# Nanobody replacements at the surface of ClpS

The target is the ATP-dependent Clp protease adapter protein ClpS from a Spirochaetaceae bacterium: MDNQFSTNSDVIFETNIQEPKKYQVVLLNDDYTTKEFVVEILTNIFYIDISEAVILMEKVHSKGQAVVGVYPYDIANTKATLAIQLARKNGFPLQCQLQEE

The starting nanobody is: QVQLQESGGGLVQAGGSLRLSCAASGRTNRVLTTGWFRQAPGTEREFVAAIDWVFENTYYADSVKGRFTISIDKAKNTVYLQMNSLKPEDTAVYYCAASRGFRGPGAPYYWGQGTQVTVSS

This is the structural model for those sequences.
Amino acid sequence: MDNQFSTNSDVIFETNIQEPKKYQVVLLNDDYTTKEFVVEILTNIFYIDISEAVILMEKVHSKGQAVVGVYPYDIANTKATLAIQLARKNGFPLQCQLQEE
Amino acid sequence: QVQLQESGGGLVQAGGSLRLSCAASGRTNRVLTTGWFRQAPGTEREFVAAIDWVFENTYYADSVKGRFTISIDKAKNTVYLQMNSLKPEDTAVYYCAASRGFRGPGAPYYWGQGTQVTVSS
Repeated sequence: MDNQFSTNSDVIFETNIQEPKKYQVVLLNDDYTTKEFVVEILTNIFYIDISEAVILMEKVHSKGQAVVGVYPYDIANTKATLAIQLARKNGFPLQCQLQEE
Repeated sequence: QVQLQESGGGLVQAGGSLRLSCAASGRTNRVLTTGWFRQAPGTEREFVAAIDWVFENTYYADSVKGRFTISIDKAKNTVYLQMNSLKPEDTAVYYCAASRGFRGPGAPYYWGQGTQVTVSS
């Protein structure tokens, strides 16, 4: 029950209208996960178009990591988990982390 | 949704050539690989050739290496299969297939309707 209604004499209006916290999904480079697989997860899990996915894949390789999406926690966690699970099924050690924005 | 339209099939004599085309339309912006499978009556569908749209890596079944060449025209969203030195055992329905993954015969996500290739002796 929120306190969105009329005031009571003792009710402090505590409603802080904030957007839900957003989390960055960060993909980390490693020496074993292939460029093809990275592009595949970017397009299939993060819905990034091919041209942008290639740019991000190259950034992961050259900079060691890249932010691949920004979402509320539950969505960010689900996508990161799916990426890791798919990587392990394919024999890759790919790591994927969440960072609060 | 992706739509795949094959063309170029037909009847040809052994030793002859055909060129198949597969035009892709619809939401193709995440199709990573397009290729060809074939199925003769009473057999399972088998992989023939594939090419990826990103790095243009090509993949061929052993039975067609050296005789078939796969290529792409990115501007037309079209994949071609040049089939040379055709043999009667190449007779089959050829299906264009698209995948959201790399590597060969994986699990294609979209299929065309097929085009018949018949090689007579």

The target's site combines helical residues (Lys35, Glu36, Val39, Glu40, Thr43, Asn44, Ile50, Val54, Met57) with loop residues Tyr47, Ile48 and Asp49, mixing acidic and hydrophobic side chains.

Nothing here is measured in a lab: a prediction model supplies every structure and judges every effect. Each candidate is compared with the parent sequence, the best design so far. Numbering is sequential along each chain, and replaced residues are always the nanobody's.

## 1. Positions 29 and 31

In CDR1, arginine goes in place of Asn29, which hydrogen-bonds to target Asp49 and pairs backbones with target Ile50. Isoleucine replaces Val31, which grazes Ile50.

The candidate ranks worse and is dropped. Arg29 forms a salt bridge with Asp49 but loses the backbone pairing, which may cost more than the charge attraction provides.

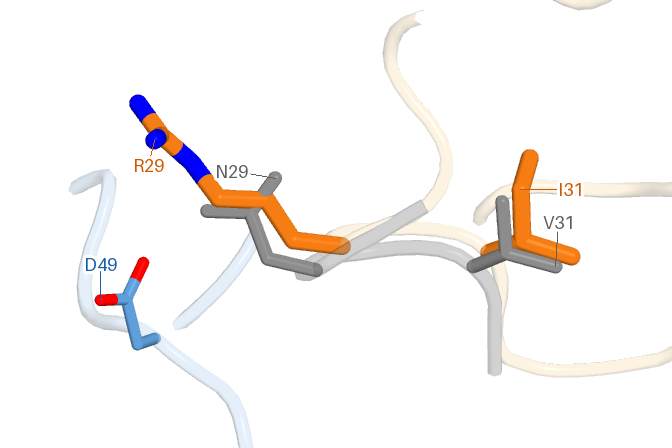
Arg29 and Ile31 with target Asp49, showing old side chains in gray, new ones in orange and target residues in blue. In every panel, a dashed line is a polar contact in that particular model; a bond that most other predictions lack is treated as absent in the text.

## 2. Positions 29, 31 and 57

The same two replacements come with serine in place of CDR2's Asn57, which hydrogen-bonds to target Glu36.

The predicted loss is large, with no reliable binding pose. Serine may be too short to reach Glu36, compounding the CDR1 changes.

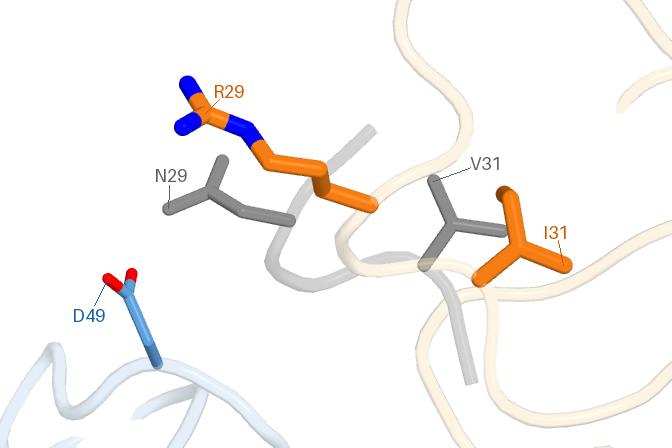
The Arg29 and Ile31 replacements with target Asp49.

## 3. Positions 31 and 102

Lysine replaces the peripheral Val31, and tyrosine goes in place of CDR3's Phe102, which lies against target Glu36, Val39 and Glu40.

This candidate is far less likely to bind, by the model, which cannot place it confidently. The added hydroxyl may suit a snug hydrophobic spot poorly, though lysine could also be responsible.

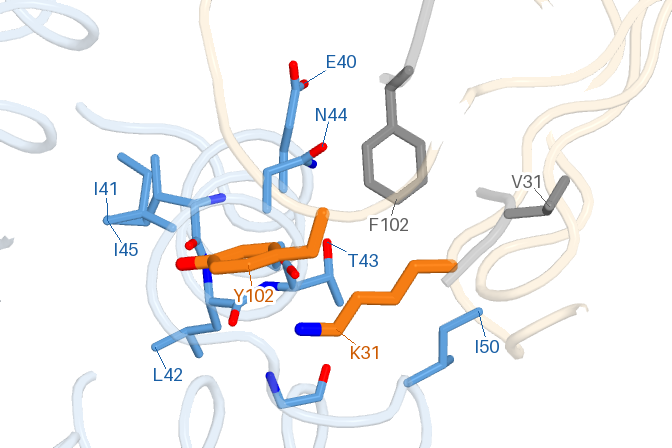
Tyr102 and Lys31 overlaid on the parent pose, with target residues including Val39, Glu40 and Ile50.

## 4. Positions 32, 33 and 55

Isoleucine replaces Leu32, which touches target Glu40 and Ile50, and serine replaces Thr33, which has no steady contact. Tryptophan goes in place of CDR2's Phe55, which covers target Lys35, Glu36, Val39 and Met57.

The modelled interface improves, making this the parent sequence. Ile32 keeps leucine's partners, Trp55 keeps all of phenylalanine's but Val39, and Asn57 loses its hydrogen bond. The broader ring may cover the helical surface better, but its contribution is not isolated.

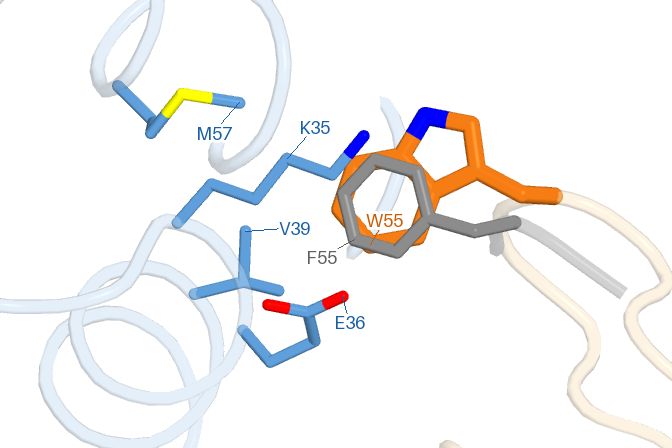
Tryptophan in place of Phe55, with target Lys35, Glu36, Val39 and Met57.

## 5. Positions 100 and 102

Tyrosine replaces CDR3's Arg100, which rests on target Asn44 and hydrogen-bonds to it through the backbone. Proline replaces Phe102, which now also makes a backbone hydrogen bond to target Glu40.

The candidate ranks far worse, without a dependable pose. Proline lacks both an aromatic ring and a backbone NH, and losing arginine may reduce attraction to this acidic surface.

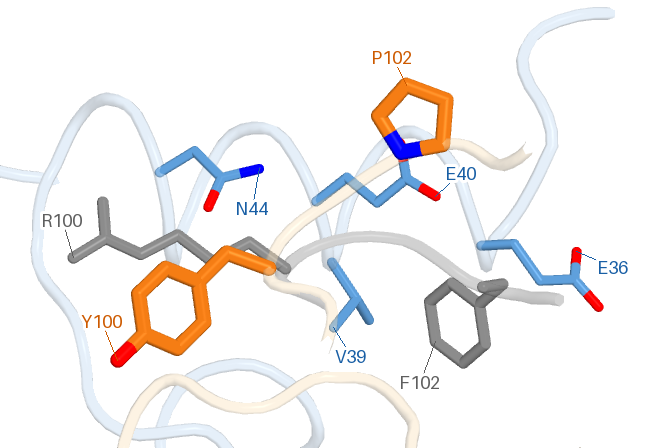
Pro102 and Tyr100 overlaid on the parent pose, with target Glu36, Val39, Glu40 and Asn44.

## 6. Positions 30, 32 and 100

Leucine goes in place of Arg30, which lies along target Thr43, Tyr47 and Ile48. Proline replaces Ile32, beside target Glu40 and Ile50, and isoleucine replaces Arg100, beside target Asn44.

The modelled interface deteriorates sharply, leaving the placement uncertain. Two positive charges disappear, and proline may distort CDR1.

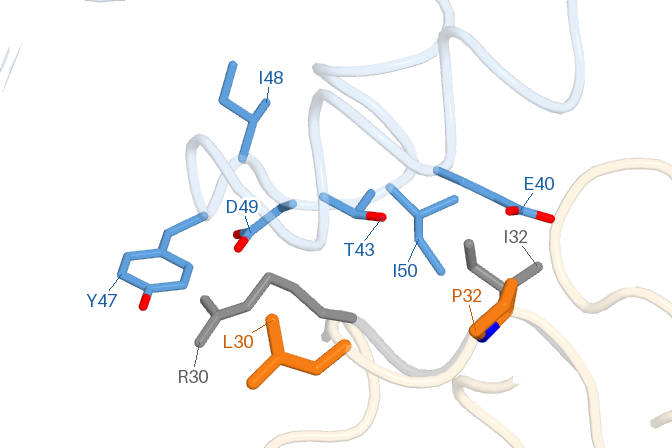
Pro32 and Leu30 overlaid on the parent pose, with target Glu40, Thr43 and Tyr47 through Ile50.

## 7. Positions 32, 55 and 106

Leucine returns in place of Ile32, at target Glu40 and Ile50, and phenylalanine in place of Trp55, at target Lys35, Glu36 and Met57. Glutamate replaces Gly106, which has no steady contact.

Binding is predicted to be weaker. Both restored residues keep those partners and Asn57 regains its hydrogen bond, but Phe102 loses its bond to Glu40. Either the reversions or an acid near an acidic target could be responsible.

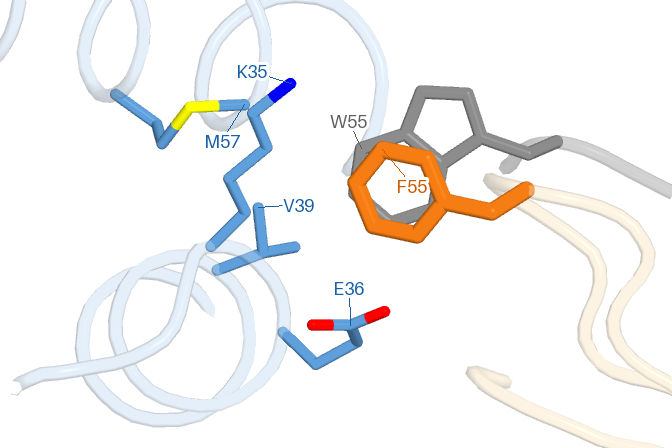
Phenylalanine in place of Trp55, with target Lys35, Glu36, Val39 and Met57.

## 8. Positions 30 and 102

Tyrosine replaces Arg30, at target Thr43, Tyr47 and Ile48, while leucine replaces Phe102, at target Glu36, Val39 and Glu40.

A large predicted loss follows, and no convincing pose emerges. Tyrosine lacks arginine's charge and leucine lacks the flat ring, so either could undermine the fit.

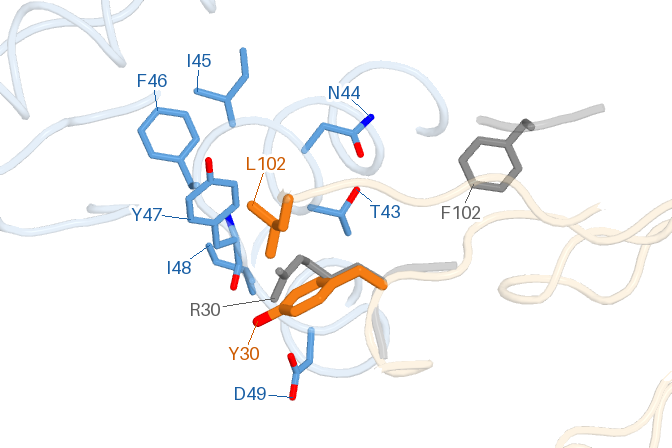
Tyr30 and Leu102 overlaid on the parent pose, with target Thr43 through Asp49.

## 9. Positions 29 and 102

Valine goes in place of Asn29, the partner of target Asp49 and Ile50. Leucine again replaces Phe102 on the target's helix.

The model finds binding much less likely and offers no trustworthy pose. Valine's side chain cannot hydrogen-bond to Asp49, so two separate anchors may be weakened together.

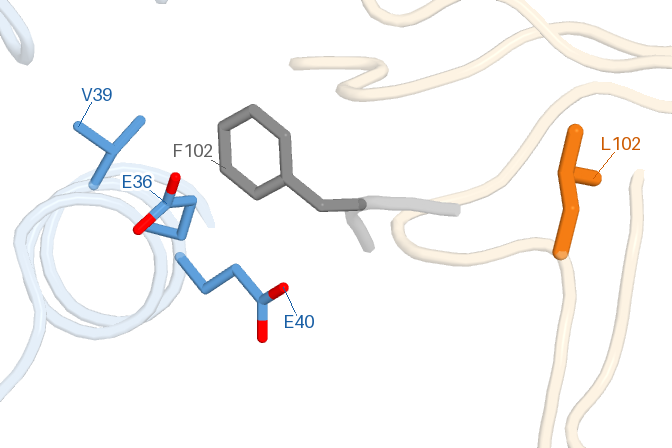
Leu102 overlaid on the parent pose, with target Glu36, Val39 and Glu40.

## 10. Positions 29 and 105

Arginine replaces Asn29, at target Asp49 and Ile50, and leucine replaces CDR3's Pro105, which has no steady contact.

This is a predicted gain and becomes the parent sequence. Unlike in candidate 1, Arg29 makes the Asp49 salt bridge while keeping the backbone pairing with Ile50, which may explain the difference. Leu105 stays off the target but could alter the loop's shape.

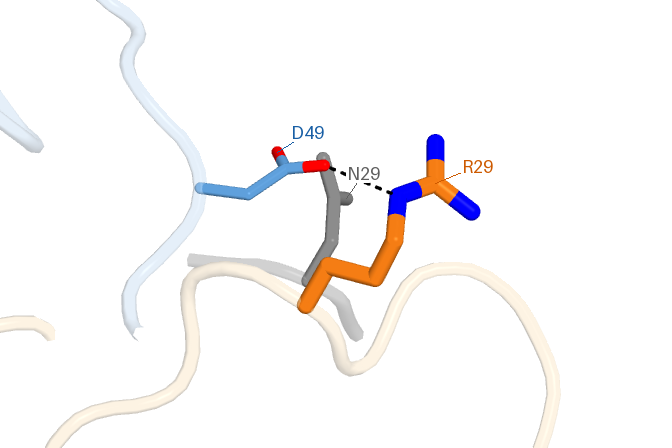
Arginine in place of Asn29, with target Asp49.

## 11. Positions 31 and 57

Isoleucine goes in place of Val31, which skims target Ile50, and serine in place of Asn57, which no longer has a steady partner.

The candidate ranks worse. Neither new residue gains a contact, while Arg30 loses touch with target Ile48, hinting at an indirect shift in CDR1.

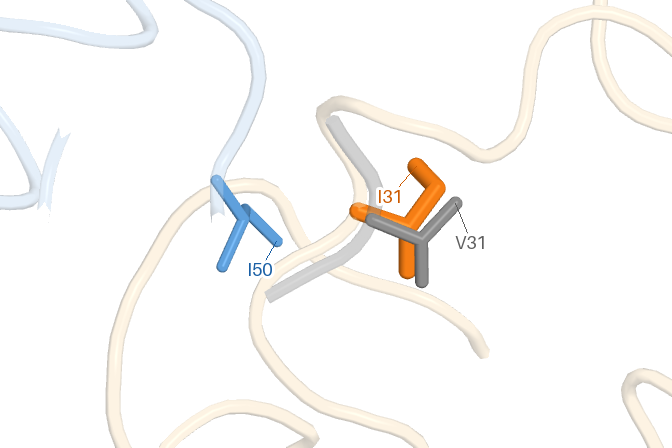
Isoleucine in place of Val31, with target Ile50.

## 12. Positions 102 and 104

Valine replaces Phe102, at target Glu36, Val39 and Glu40, and tyrosine replaces Gly104, which has no steady contact.

Binding is predicted to be much weaker. Val102 keeps only the backbone bond to Glu40, and Trp55 leaves target Met57. Tyr104 hydrogen-bonds to target Thr34 and Glu40 and touches target Glu36, Phe37, Asn90 and Phe92. These new contacts apparently cannot offset losing phenylalanine's packing or glycine's flexibility.

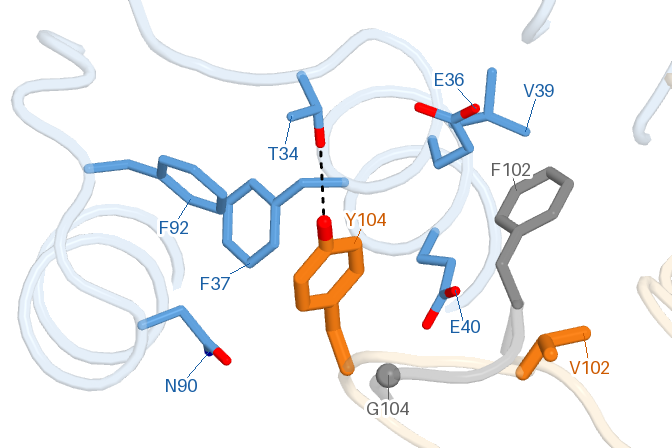
Tyr104 and Val102 with target residues including Thr34, Phe37, Glu40 and Phe92.

## 13. Positions 30 and 100

Lysine replaces Arg30, which lies along target Thr43, Tyr47 and Ile48 and forms a salt bridge with Asp49. Glutamate replaces Arg100, at target Asn44.

The modelled interface deteriorates badly, with no settled pose. Lysine keeps the charge but lacks arginine's flat hydrogen-bonding group, and glutamate may be repelled by the acidic site.

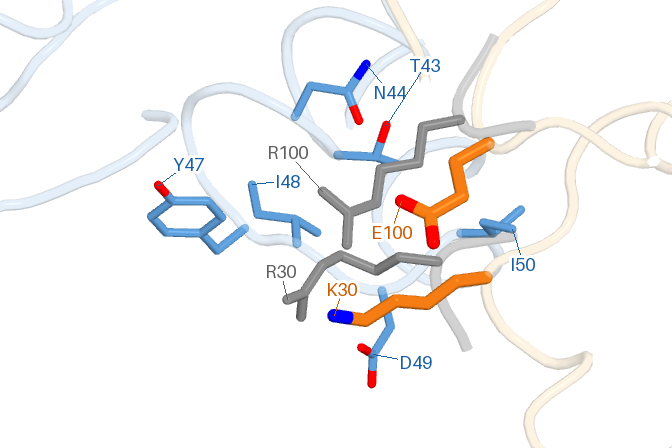
Lys30 and Glu100 with target Thr43, Asn44 and Tyr47 through Ile50.

## 14. Positions 29, 30 and 105

Phenylalanine replaces Arg29 and tyrosine replaces Arg30, both salt-bridge partners of target Asp49. Alanine replaces Leu105, which has no steady contact.

The result ranks far worse and cannot be positioned reliably. Neither ring can balance Asp49's charge, a plausible cause.

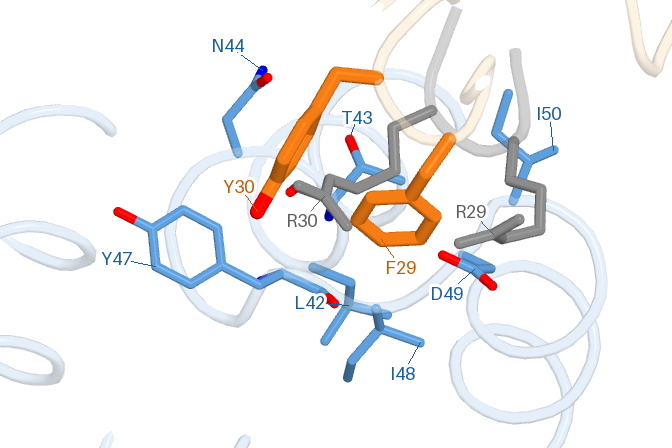
Tyr30 and Phe29 overlaid on the parent pose, with target residues including Thr43, Tyr47 and Asp49.

## 15. Positions 31 and 99

Isoleucine goes in place of Val31, at the edge of target Ile50, and leucine in place of CDR3's Ser99, which has no steady contact.

The candidate is predicted to bind more tightly and becomes the parent sequence. Neither replacement adds a contact itself, but the nanobody's Val54 now meets the target's Ile50 and Val54. Arg29 loses its salt bridge and Ile32 leaves Ile50. Leu99 may reshape the loops, though the contacts do not settle the cause.

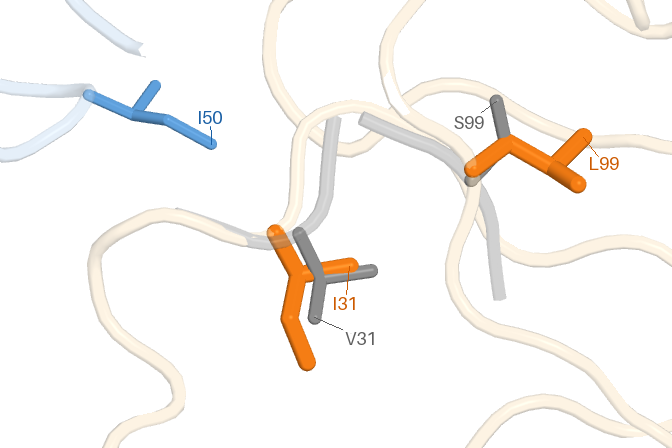
The Ile31 and Leu99 replacements with target Ile50.

## 16. Positions 29 and 102

Tyrosine replaces Arg29, at target Asp49 and Ile50, and methionine replaces Phe102, at target Glu36, Val39 and Glu40.

The predicted loss is large, with no credible pose. Flexible methionine may be a poor stand-in for a rigid ring, and tyrosine removes a positive charge near Asp49.

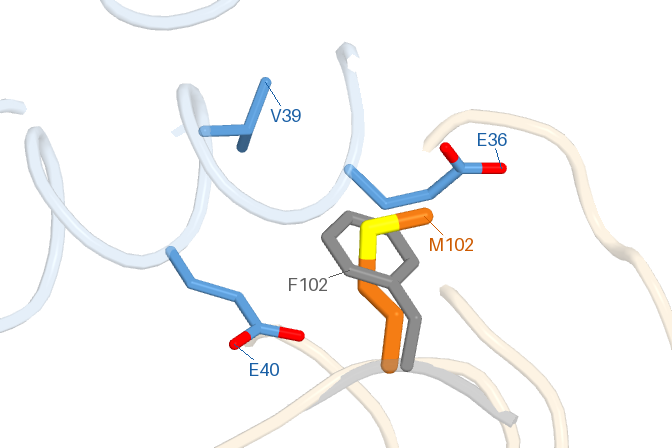
Met102 overlaid on the parent pose, with target Glu36, Val39 and Glu40.

## What this target wants

Candidate 15 is the overall best, ranking far better than the start with a confidently predicted interface: QVQLQESGGGLVQAGGSLRLSCAASGRTRRIISTGWFRQAPGTEREFVAAIDWVWENTYYADSVKGRFTISIDKAKNTVYLQMNSLKPEDTAVYYCAALRGFRGLGAPYYWGQGTQVTVSS

It carries Arg29, Ile31, Ile32, Ser33, Trp55, Leu99 and Leu105.

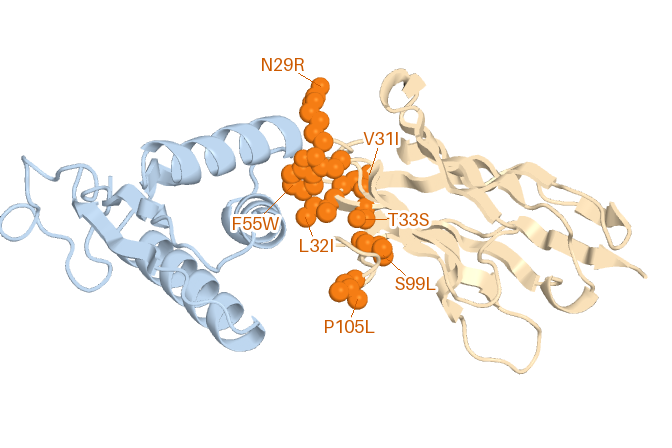
The final complex, with the target in pale blue, the nanobody in pale orange and changed side chains as orange spheres.

The predictions favor phenylalanine at 102 against target Glu36, Val39 and Glu40, arginine at 30 along target Thr43, Tyr47 and Asp49, and arginine at 100 beside target Asn44. Every candidate altering one of these ranks far worse, although always alongside other replacements.

Position 29 appears to suit arginine or asparagine, with the backbone pairing to target Ile50 intact. The model also favors a branched aliphatic residue at 32 on target Glu40 and Thr43, valine at 54 on the target's Ile50 and Val54, and an aromatic at 55, tryptophan in the best design, over target Lys35, Glu36 and Met57.

The predictions argue against adding acids to CDR3, putting proline at contact positions, or trading Phe102's packing for contacts elsewhere. Gains come from combinations that preserve the anchors, each including a replacement that makes no steady contact with the target.